# Mutating an antibody Fv against a bacterial PIN domain protein

The surface covered by this Fv was a largely helical patch of a bacterial PIN domain-containing protein, with hydrophobic, polar and charged side chains. All structures and effects here were computed: a structure prediction, not an assay, decided each outcome.

Target: MPGSVSGPAVLDASAVLAWLRAEPGAEVVETYLDAAVLSAVNLSEVYQKLAQRGVDADRTLRQLRTLGIRAEPVTAADAVTAATLWPATRAAGLSLGDRCCLALATRLDGPAITADTAWTALDVGVTVVPIR

Starting Fv: VH: EVQLQESGPSLVKPSQTLSLTCSVTGDSVLGRHWSWIRKFPGNKLEYMGYITMLGNTVYHPSLKSRISITRDTSKNQYYLQLNSVTTEDTATYYCASYSGKVWGAGTTVTVSS VL: DIVLTQSPATLSVTPGDSVSLSCRASQSIDRYLHWYQQKSHESPRLLIKYATQSLSGIPSRFSGSGSGTDFTLSINSVETEDFGMYFCQQAPGRIRTFGGGTKLEIK

Predicted starting complex, target first:
């Protein structure tokens, strides 16, 4: 039995979009959807990407919530945690949104799920699960 | 509770197009990824393909040249179209949610002249 | 393409026996394997997702194990309602391939 993490999986925007678009790794994302969470910053990124393509982003996000994905606010503590992650993540080019995903995973004691394999080499204090 | 029901012909002639409908109740057809699966005589299952919440499709490579999966949000249905059928396409066809948690009852289609 | 080989093709048992059904993948699929049951005249029923995770409402006598290329569905103390076909399904990748199935039948 896997027993390393106890909290919900935290998806970054790339993981959510990969599942929605049937990109490589979508089935890995599927393993986490039942109880996954999404930072409000990553929710904003997903919304933007869908809207840019002419997709009904409001409907799509409502349907993701029906499947069990919950949005979490960025707290002031999360913002500070995201800032403290900059030294470990700057060389790999992680954005503020990426660091907010990691900060949420830290707060919830859960894995961070991403399509970006660069995260796996980073010492960021949470389990990183690449989808491809 | 999500429920799925297949409908369509039980007999199709070789070289024709097989068209099946899956009626979705208890959820929006936009609410999930939806699959078509078939079971051949001899109890072999084949995953034919699926359509995503966004309308993207993924098909089994052996079927890619003749399969189409589509949907209609106004009727809350999704569809299978399989062109140029042969007797080897005789099977029981199922619609199912992508997760595999919800299945239709299945519809048996015989391809025979 | 990944091929899933299920063995044995048929397993004849007496109710009360404990059994193991095997599924072997042609290359590693990590933990990404599902198990389905299909009884006569019924639709497939998902029993185990991701090698080991039982779905809600599945009797505790069903359990899954394995990772990589070798996976097992175990049924402790087979009951009469358990007879039927069992299929493994590859979950990872874009093609969700099924194994050839194992028929569990009464001896």
């Amino acid at each position: 039995m896997p027993g390393s993490v106890s909290g919900p999986a935290v998806l970054d925007a790339s993981a959510v979009l990969a599942w929605l678009r049937a990109e490589p790794g979508a089935e890995v994302v599927e393993t986490y959807l039942d109880a996954a969470v999404l930072s409000a910053v990553n929710l904003s990124e997903v919304y933007q990407k869908l809207a840019q393509r002419g997709v009904d982003a409001d409907r799509t996000l409502r349907q993701l919530r029906t499947l069990g994905i919950r949005a979490e606010p960025v707290t002031a503590a999360d913002a500070v945690t995201a800032a403290t992650l900059w030294p470990a993540t700057r060389a790999a080019g992680l954005s503020l949104g990426d660091r907010c995903c990691l900060a949420l995973a830290t707060r919830l004691d859960g894995p961070a799920i991403t399509a970006d394999t660069a995260w796996t080499a980073l010492d960021v204090g949470v389990t990183v699960v690449p989808i491809r | 509770e999500v429920q799925l029901q297949e409908s369509g012909p039980s007999l199709v002639k070789p070289s024709q197009t097989l068209s099946l409908t899956c009626s979705v109740t208890g959820d929006s057809v936009l609410g999930r990824h939806w699959s078509w699966i078939r079971k051949f005589p001899g109890n072999k299952l084949e995953y034919m393909g699926y359509i995503t919440m966004l309308g993207n499709t993924v098909y089994h490579p052996s079927l890619k040249s003749r399969i189409s999966i589509t949907r209609d949000t106004s009727k809350n249905q999704y569809y299978l179209q399989l062109n140029s059928v042969t007797t080897e396409d005789t099977a029981t066809y199922y619609c199912a949610s992508y997760s595999g948690k919800v299945w239709g009852a299945g519809t048996t289609v015989t391809v025979s002249s | 393409d990944i091929v899933l080989t299920q063995s044995p093709a048929t397993l004849s048992v007496t109710p009360g026996d404990s059994v193991s059904l095997s599924c072997r993948a042609s290359q590693s699929i990590d933990r990404y394997l599902h198990w389905y049951q299909q009884k006569s005249h019924e639709s497939p029923r998902l029993l185990i997702k991701y090698a080991t995770q039982s779905l809600s409402g599945i009797p505790s006598r069903f359990s899954g194990s394995g990772s990589g290329t070798d996976f097992t569905l175990s049924i402790n103390s087979v009951e009469t309602e358990d007879f039927g076909m069992y299929f493994c399904q590859q979950a990872p990748g874009r093609i969700r391939t099924f194994g050839g199935g194992t028929k569990l039948e009464i001896k």

Residues are numbered sequentially along each chain, not by an antibody scheme. Each step was compared with the template, the best design up to then.

## Step 1: heavy L30T

Heavy L30, in CDR-H1, had no assignable contacts because the starting Fv could not be placed reliably. The predicted verdict on L30T was greatly improved binding, and it became the template. T30 only grazed target R59, so the gain probably owed more to a small polar residue suiting this loop than to that contact.

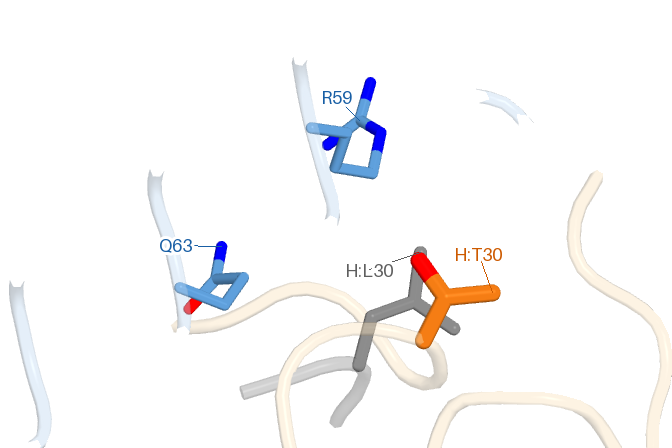
Heavy L30T near target R59 and Q63, with the old side chain gray, the new one orange and target residues blue. The close-ups each come from a single predicted structure, whose polar contacts are dashed; the discussion ignores those that don't recur across predictions.

## Step 2: heavy G31A

Heavy G31, next along the loop, brushed target Q63. Versus the template, G31A was predicted to be a far weaker binder, and was dropped. The Fv lost its defined placement, perhaps because the loop needed glycine's backbone freedom or had no room for a methyl group.

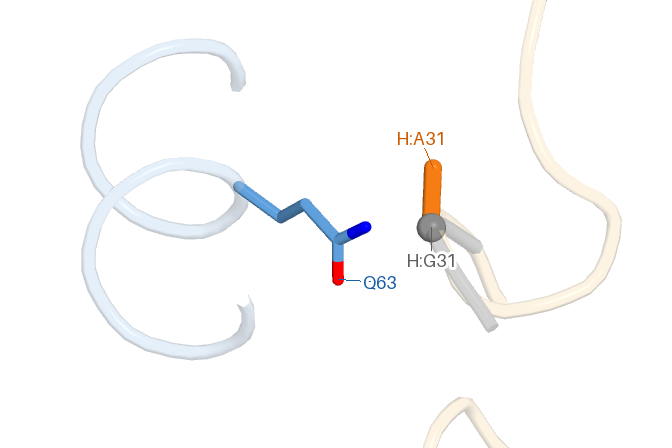
Heavy G31A beside target Q63.

## Step 3: heavy N56D/light R94Y

Heavy N56 (CDR-H2) rested against target R21, and light R94 (CDR-L3) hydrogen-bonded to the backbone of target A22. The double mutant was modelled to bind more loosely and was discarded.

D56 formed a salt bridge with target R53, and Y94 lay against target A22, E23 and P24. However, heavy T52 lost its hydrogen bond to the target L20 backbone, while heavy Y98 and light R96 lost their bonds to target E30. These losses probably outweighed the gains, though neither mutation could be blamed individually.

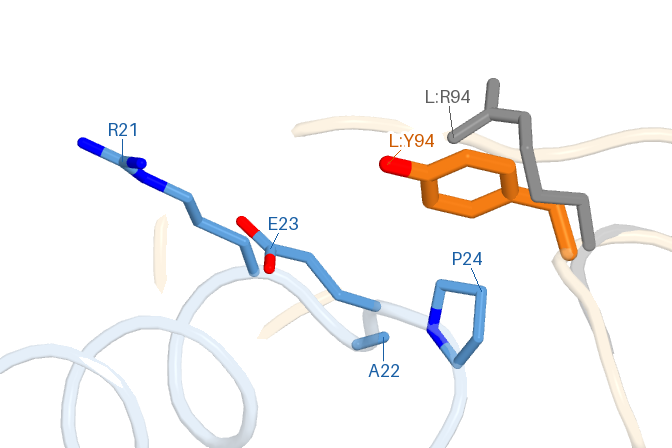
Light R94Y with target R21, A22, E23 and P24, the old binder overlaid on the new pose.

## Step 4: heavy T30G/N56W

Heavy T30 grazed target R59, and heavy N56 leaned on target R21. In the prediction, the pair seemed to hurt binding badly, so the template stayed.

G30 skimmed target Q63 and W56 still met R21, but the Fv shifted. Despite new contacts, including a salt bridge from heavy R32 to target E30, the hydrogen bonds from heavy T52 and Y98 broke. Tryptophan's bulk or a looser CDR-H1 could have been responsible.

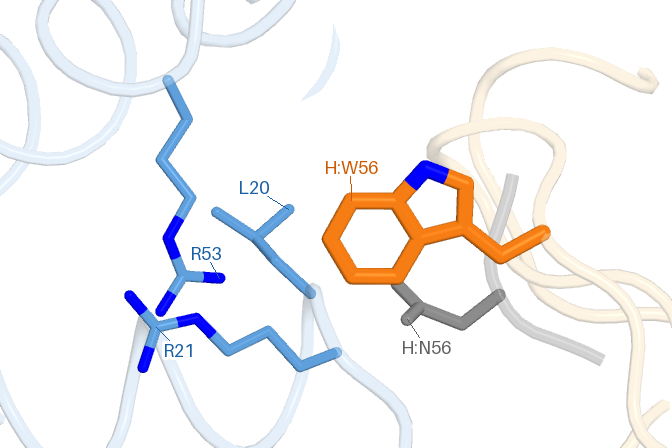
Heavy N56W with target L20, R21 and R53.

## Step 5: heavy G31S

Heavy G31 lay just within reach of target Q63. With G31S applied, the modelled interaction weakened sharply, and the mutation was rejected. As with alanine, no reliable placement emerged, suggesting that even a small polar side chain disturbed the loop.

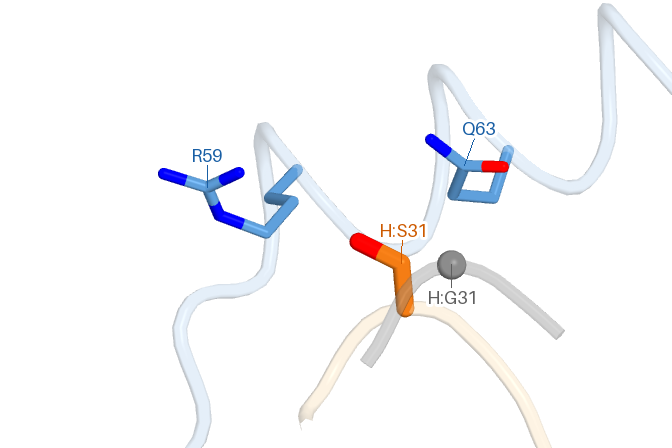
Heavy G31S near target R59 and Q63.

## Step 6: heavy Y98R

Heavy Y98, in CDR-H3, lay against target E30 and hydrogen-bonded to it. With Y98R, the Fv was expected to bind better, and this became the template. R98 formed a salt bridge with E30, and a positive charge probably suited the carboxylate better than a neutral hydroxyl.

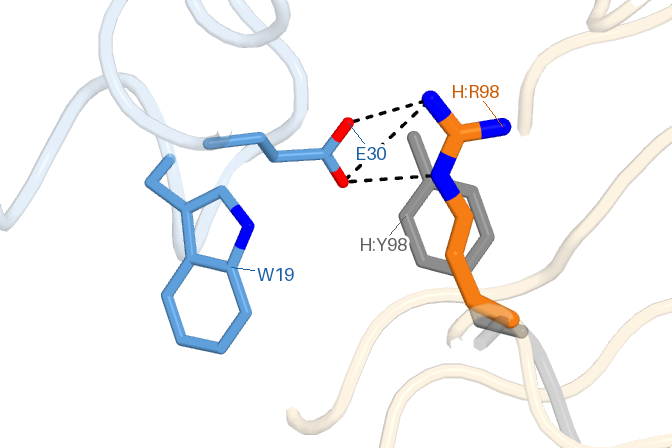
Heavy Y98R with target W19 and E30.

## Step 7: light R31H

Light R31, in CDR-L1, had no consistent partner on the target. The computed verdict on R31H was essentially unchanged binding, and it was not adopted here. H31 hydrogen-bonded to the target M1 backbone and heavy R98 pressed closer to target E30, while heavy T52 and L54 lost packing against target L20 and L50, respectively. The changes may have cancelled out.

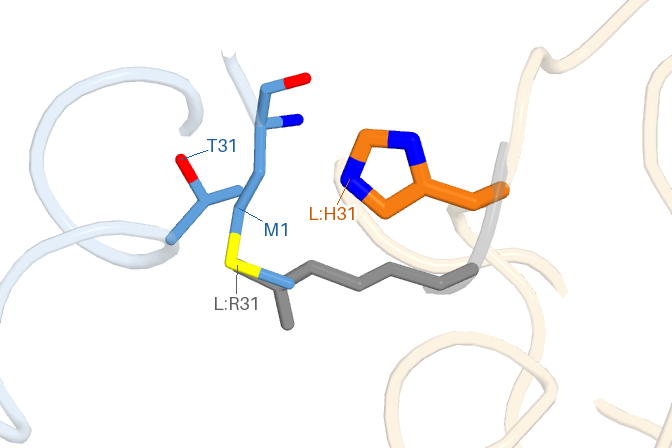
Light R31H with target M1 and T31.

## Step 8: light R94W

Light R94 hydrogen-bonded to the backbone of target A22 and E23. Against the template, R94W came out as the weaker predicted binder and was set aside. W94 only brushed target E27, so the large ring apparently gave up those bonds without replacing them.

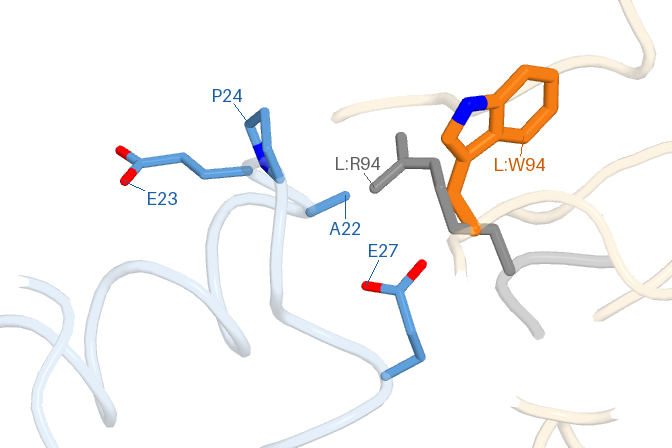
Light R94W with target A22, E23, P24 and E27.

## Step 9: heavy T30S

Heavy T30 made glancing contact with target R59. T30S was predicted to bind about as tightly as the template, which kept threonine. S30 had no lasting target contact, suggesting that threonine's methyl group contributed little at this stage.

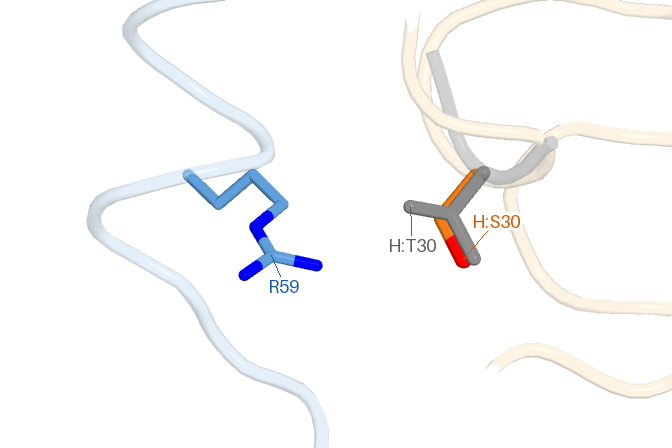
Heavy T30S near target R59.

## Step 10: heavy N56V

Heavy N56 sat against target R21. N56V seemed to help binding in the model and was carried forward. V56 kept that contact, heavy R98 added packing against target E30, and heavy K101 gained a salt bridge with target D34. A compact nonpolar side chain may have fitted the aliphatic stem of R21 better than an amide.

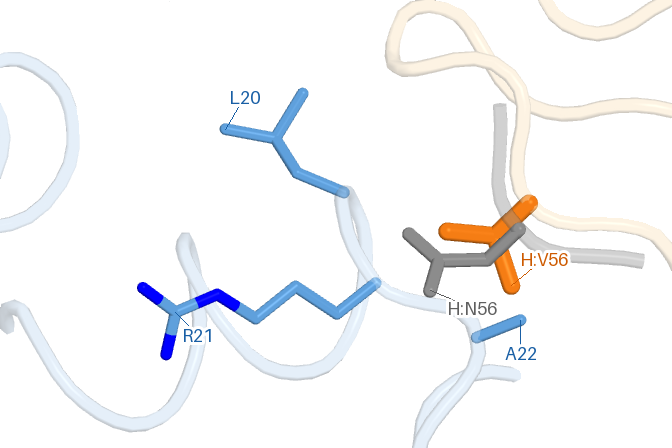
Heavy N56V with target L20, R21 and A22.

## Step 11: heavy G31I

Heavy G31 lightly touched target Q63 and L67. When G31I was applied, predicted binding weakened greatly, and glycine stayed. I31 did nestle against target Q63 and T66, so its contacts did not explain the loss. Together with alanine and serine, it pointed to a loop that depended on glycine.

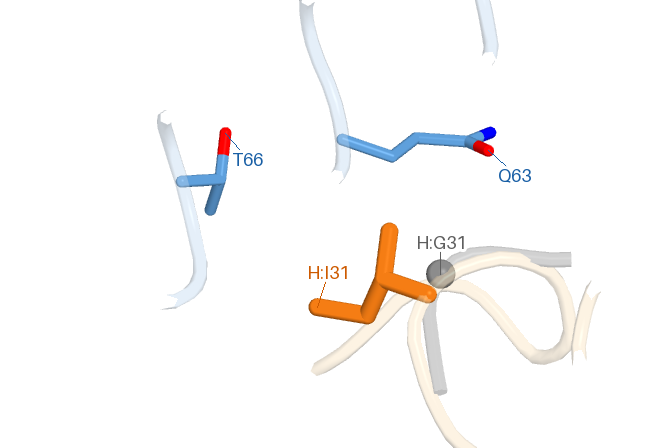
Heavy G31I with target Q63 and T66.

## Step 12: light R94E

Light R94 donated a hydrogen bond to the target A22 backbone. With R94E, the Fv was expected to bind much worse, and the template was retained.

E94 found no stable partner. Heavy R98 and light R96 gained salt bridges with target E27, but heavy M53 and V56 came away from target L64 and R21, respectively. A negative charge was probably unwelcome near target E23 and E27.

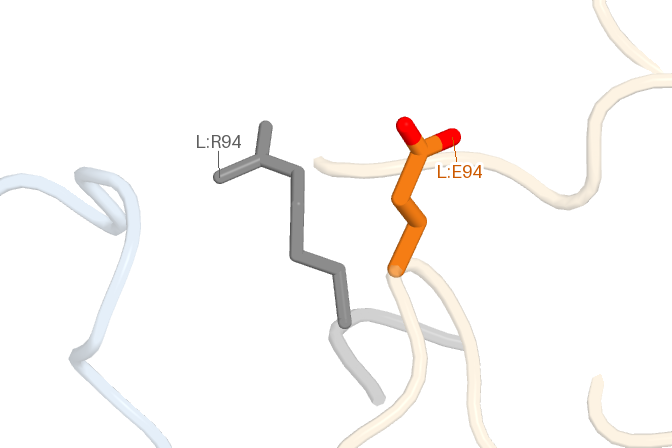
Light R94E, the old binder overlaid on the new pose, with no target residue close enough to draw.

## Step 13: heavy L54Q/light Y32R/light R96S

Heavy L54 (CDR-H2) sat against target L20 and L50, light Y32 (CDR-L1) lay on target T31, and light R96 (CDR-L3) formed a salt bridge with target E30. The predicted verdict was severely reduced binding, and none was kept. The Fv could no longer be placed with confidence. Making a hydrophobic contact polar and removing a salt bridge were both plausible causes, but the three effects could not be separated.

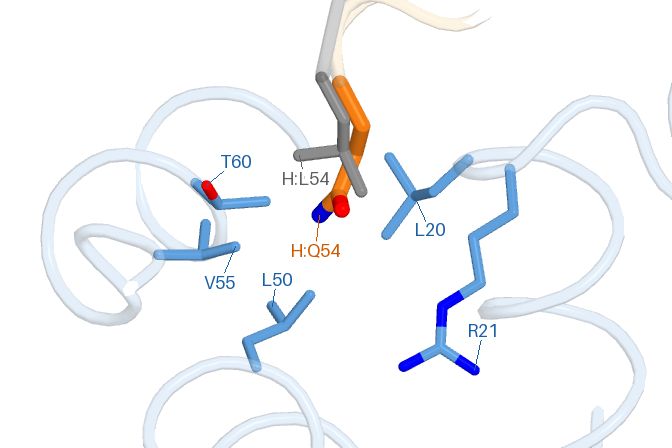
Heavy L54Q with target L20, R21, L50, V55 and T60, the variant overlaid on the earlier pose.

## Step 14: light G93V/R94A

In CDR-L3, light G93 skimmed target E27 and light R94 bonded to the target A22 backbone. Versus the template, this variant was predicted to be the stronger binder, and it took over.

V93 still only grazed E27, but the A94 backbone hydrogen-bonded to that glutamate, and heavy R98 gained a salt bridge with it. Arginine at light 94 was therefore replaceable. A small residue may have let the loop settle against E27 where aromatic or acidic ones did not, although valine's share was unknown.

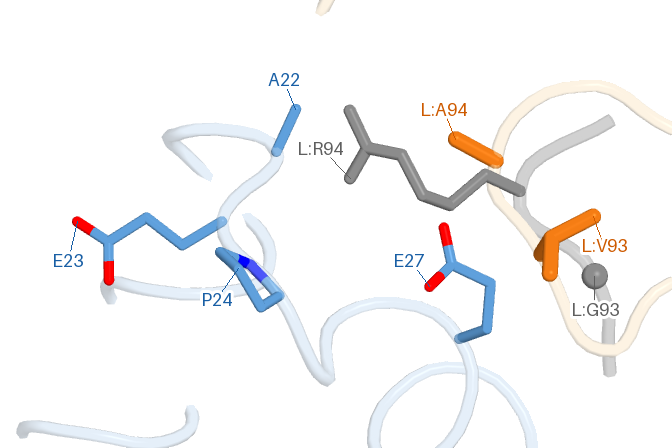
Light G93V/R94A with target A22, E23, P24 and E27.

## Step 15: heavy L54I/light R31H/light Y32M

Heavy L54 contacted target L20 and L50. Light R31 now hydrogen-bonded to target T31, on which light Y32 also rested. The triple mutant was modelled to bind more tightly and became the template.

I54 kept both leucines and added target V55, M32 lay against target V28, and H31 had no regular contact. Heavy T30 and H33 also gained packing against target R59 and L20, respectively. Better hydrophobic fit was a likely reason, since R31H alone had been neutral earlier, but no single mutation could be credited.

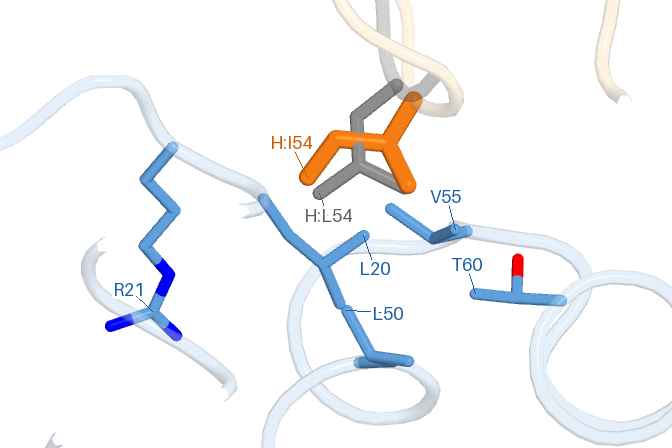
Heavy L54I with target L20, R21, L50, V55 and T60.

## Step 16: light P92V

Light P92, in CDR-L3, just reached target E27. In the prediction, P92V seemed hardly to matter for binding, and proline stayed. V92 made the same marginal contact, suggesting a tolerant position.

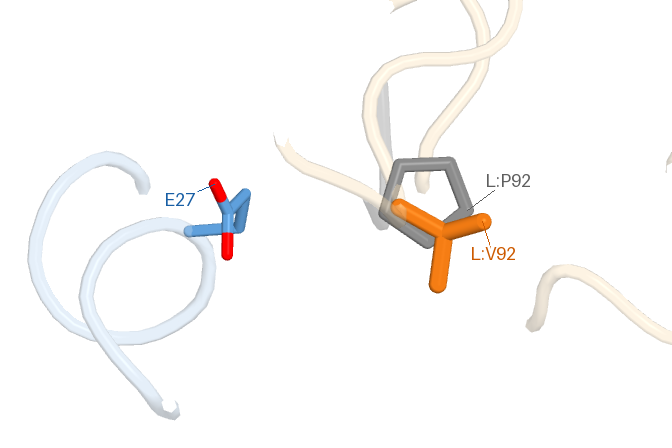
Light P92V near target E27.

## The resulting design

The best design came from step 15 and carried heavy L30T/L54I/N56V/Y98R and light R31H/Y32M/G93V/R94A. Its interface was modelled confidently, with predicted binding far better than at the start.

Final Fv: VH: EVQLQESGPSLVKPSQTLSLTCSVTGDSVTGRHWSWIRKFPGNKLEYMGYITMIGVTVYHPSLKSRISITRDTSKNQYYLQLNSVTTEDTATYYCASRSGKVWGAGTTVTVSS VL: DIVLTQSPATLSVTPGDSVSLSCRASQSIDHMLHWYQQKSHESPRLLIKYATQSLSGIPSRFSGSGSGTDFTLSINSVETEDFGMYFCQQAPVAIRTFGGGTKLEIK

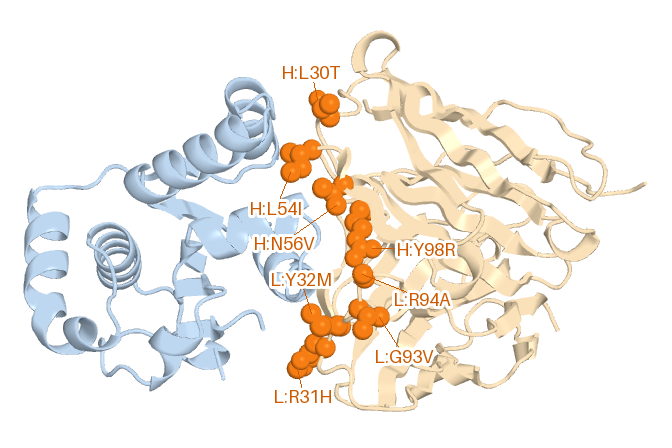
The whole final complex, with the target pale blue, the binder pale orange and side chains that differ from the start as orange spheres.

## What the predictions favored

The predictions favored nonpolar CDR-H2 side chains over the target's hydrophobic patch. Heavy M53 covered target W19, L20, L64 and L67, heavy I54 met target L20, L50 and V55, and a compact heavy V56 lay on target R21. Heavy H33 and T52 hydrogen-bonded to the backbone of target W19 and L20, respectively.

The acidic residues favored positive partners: heavy R98 for target E27 and E30, light R96 for E30, and light K49 for target D34. Light A94, paired with V93, offered its backbone to E27, while light M32 and Y50 covered target V28 and T31.

CDR-H1 did best with glycine at heavy 31 and threonine or serine at heavy 30. In the final model, heavy S28 and T30 both hydrogen-bonded to target Q63.

The predictions argued against side chains at heavy 31, leucine at heavy 30, and bulky aromatic or acidic residues at light 94. Aspartate or tryptophan at heavy 56, glutamine at heavy 54 and loss of light R96 were also suspect, but were tested only alongside other mutations.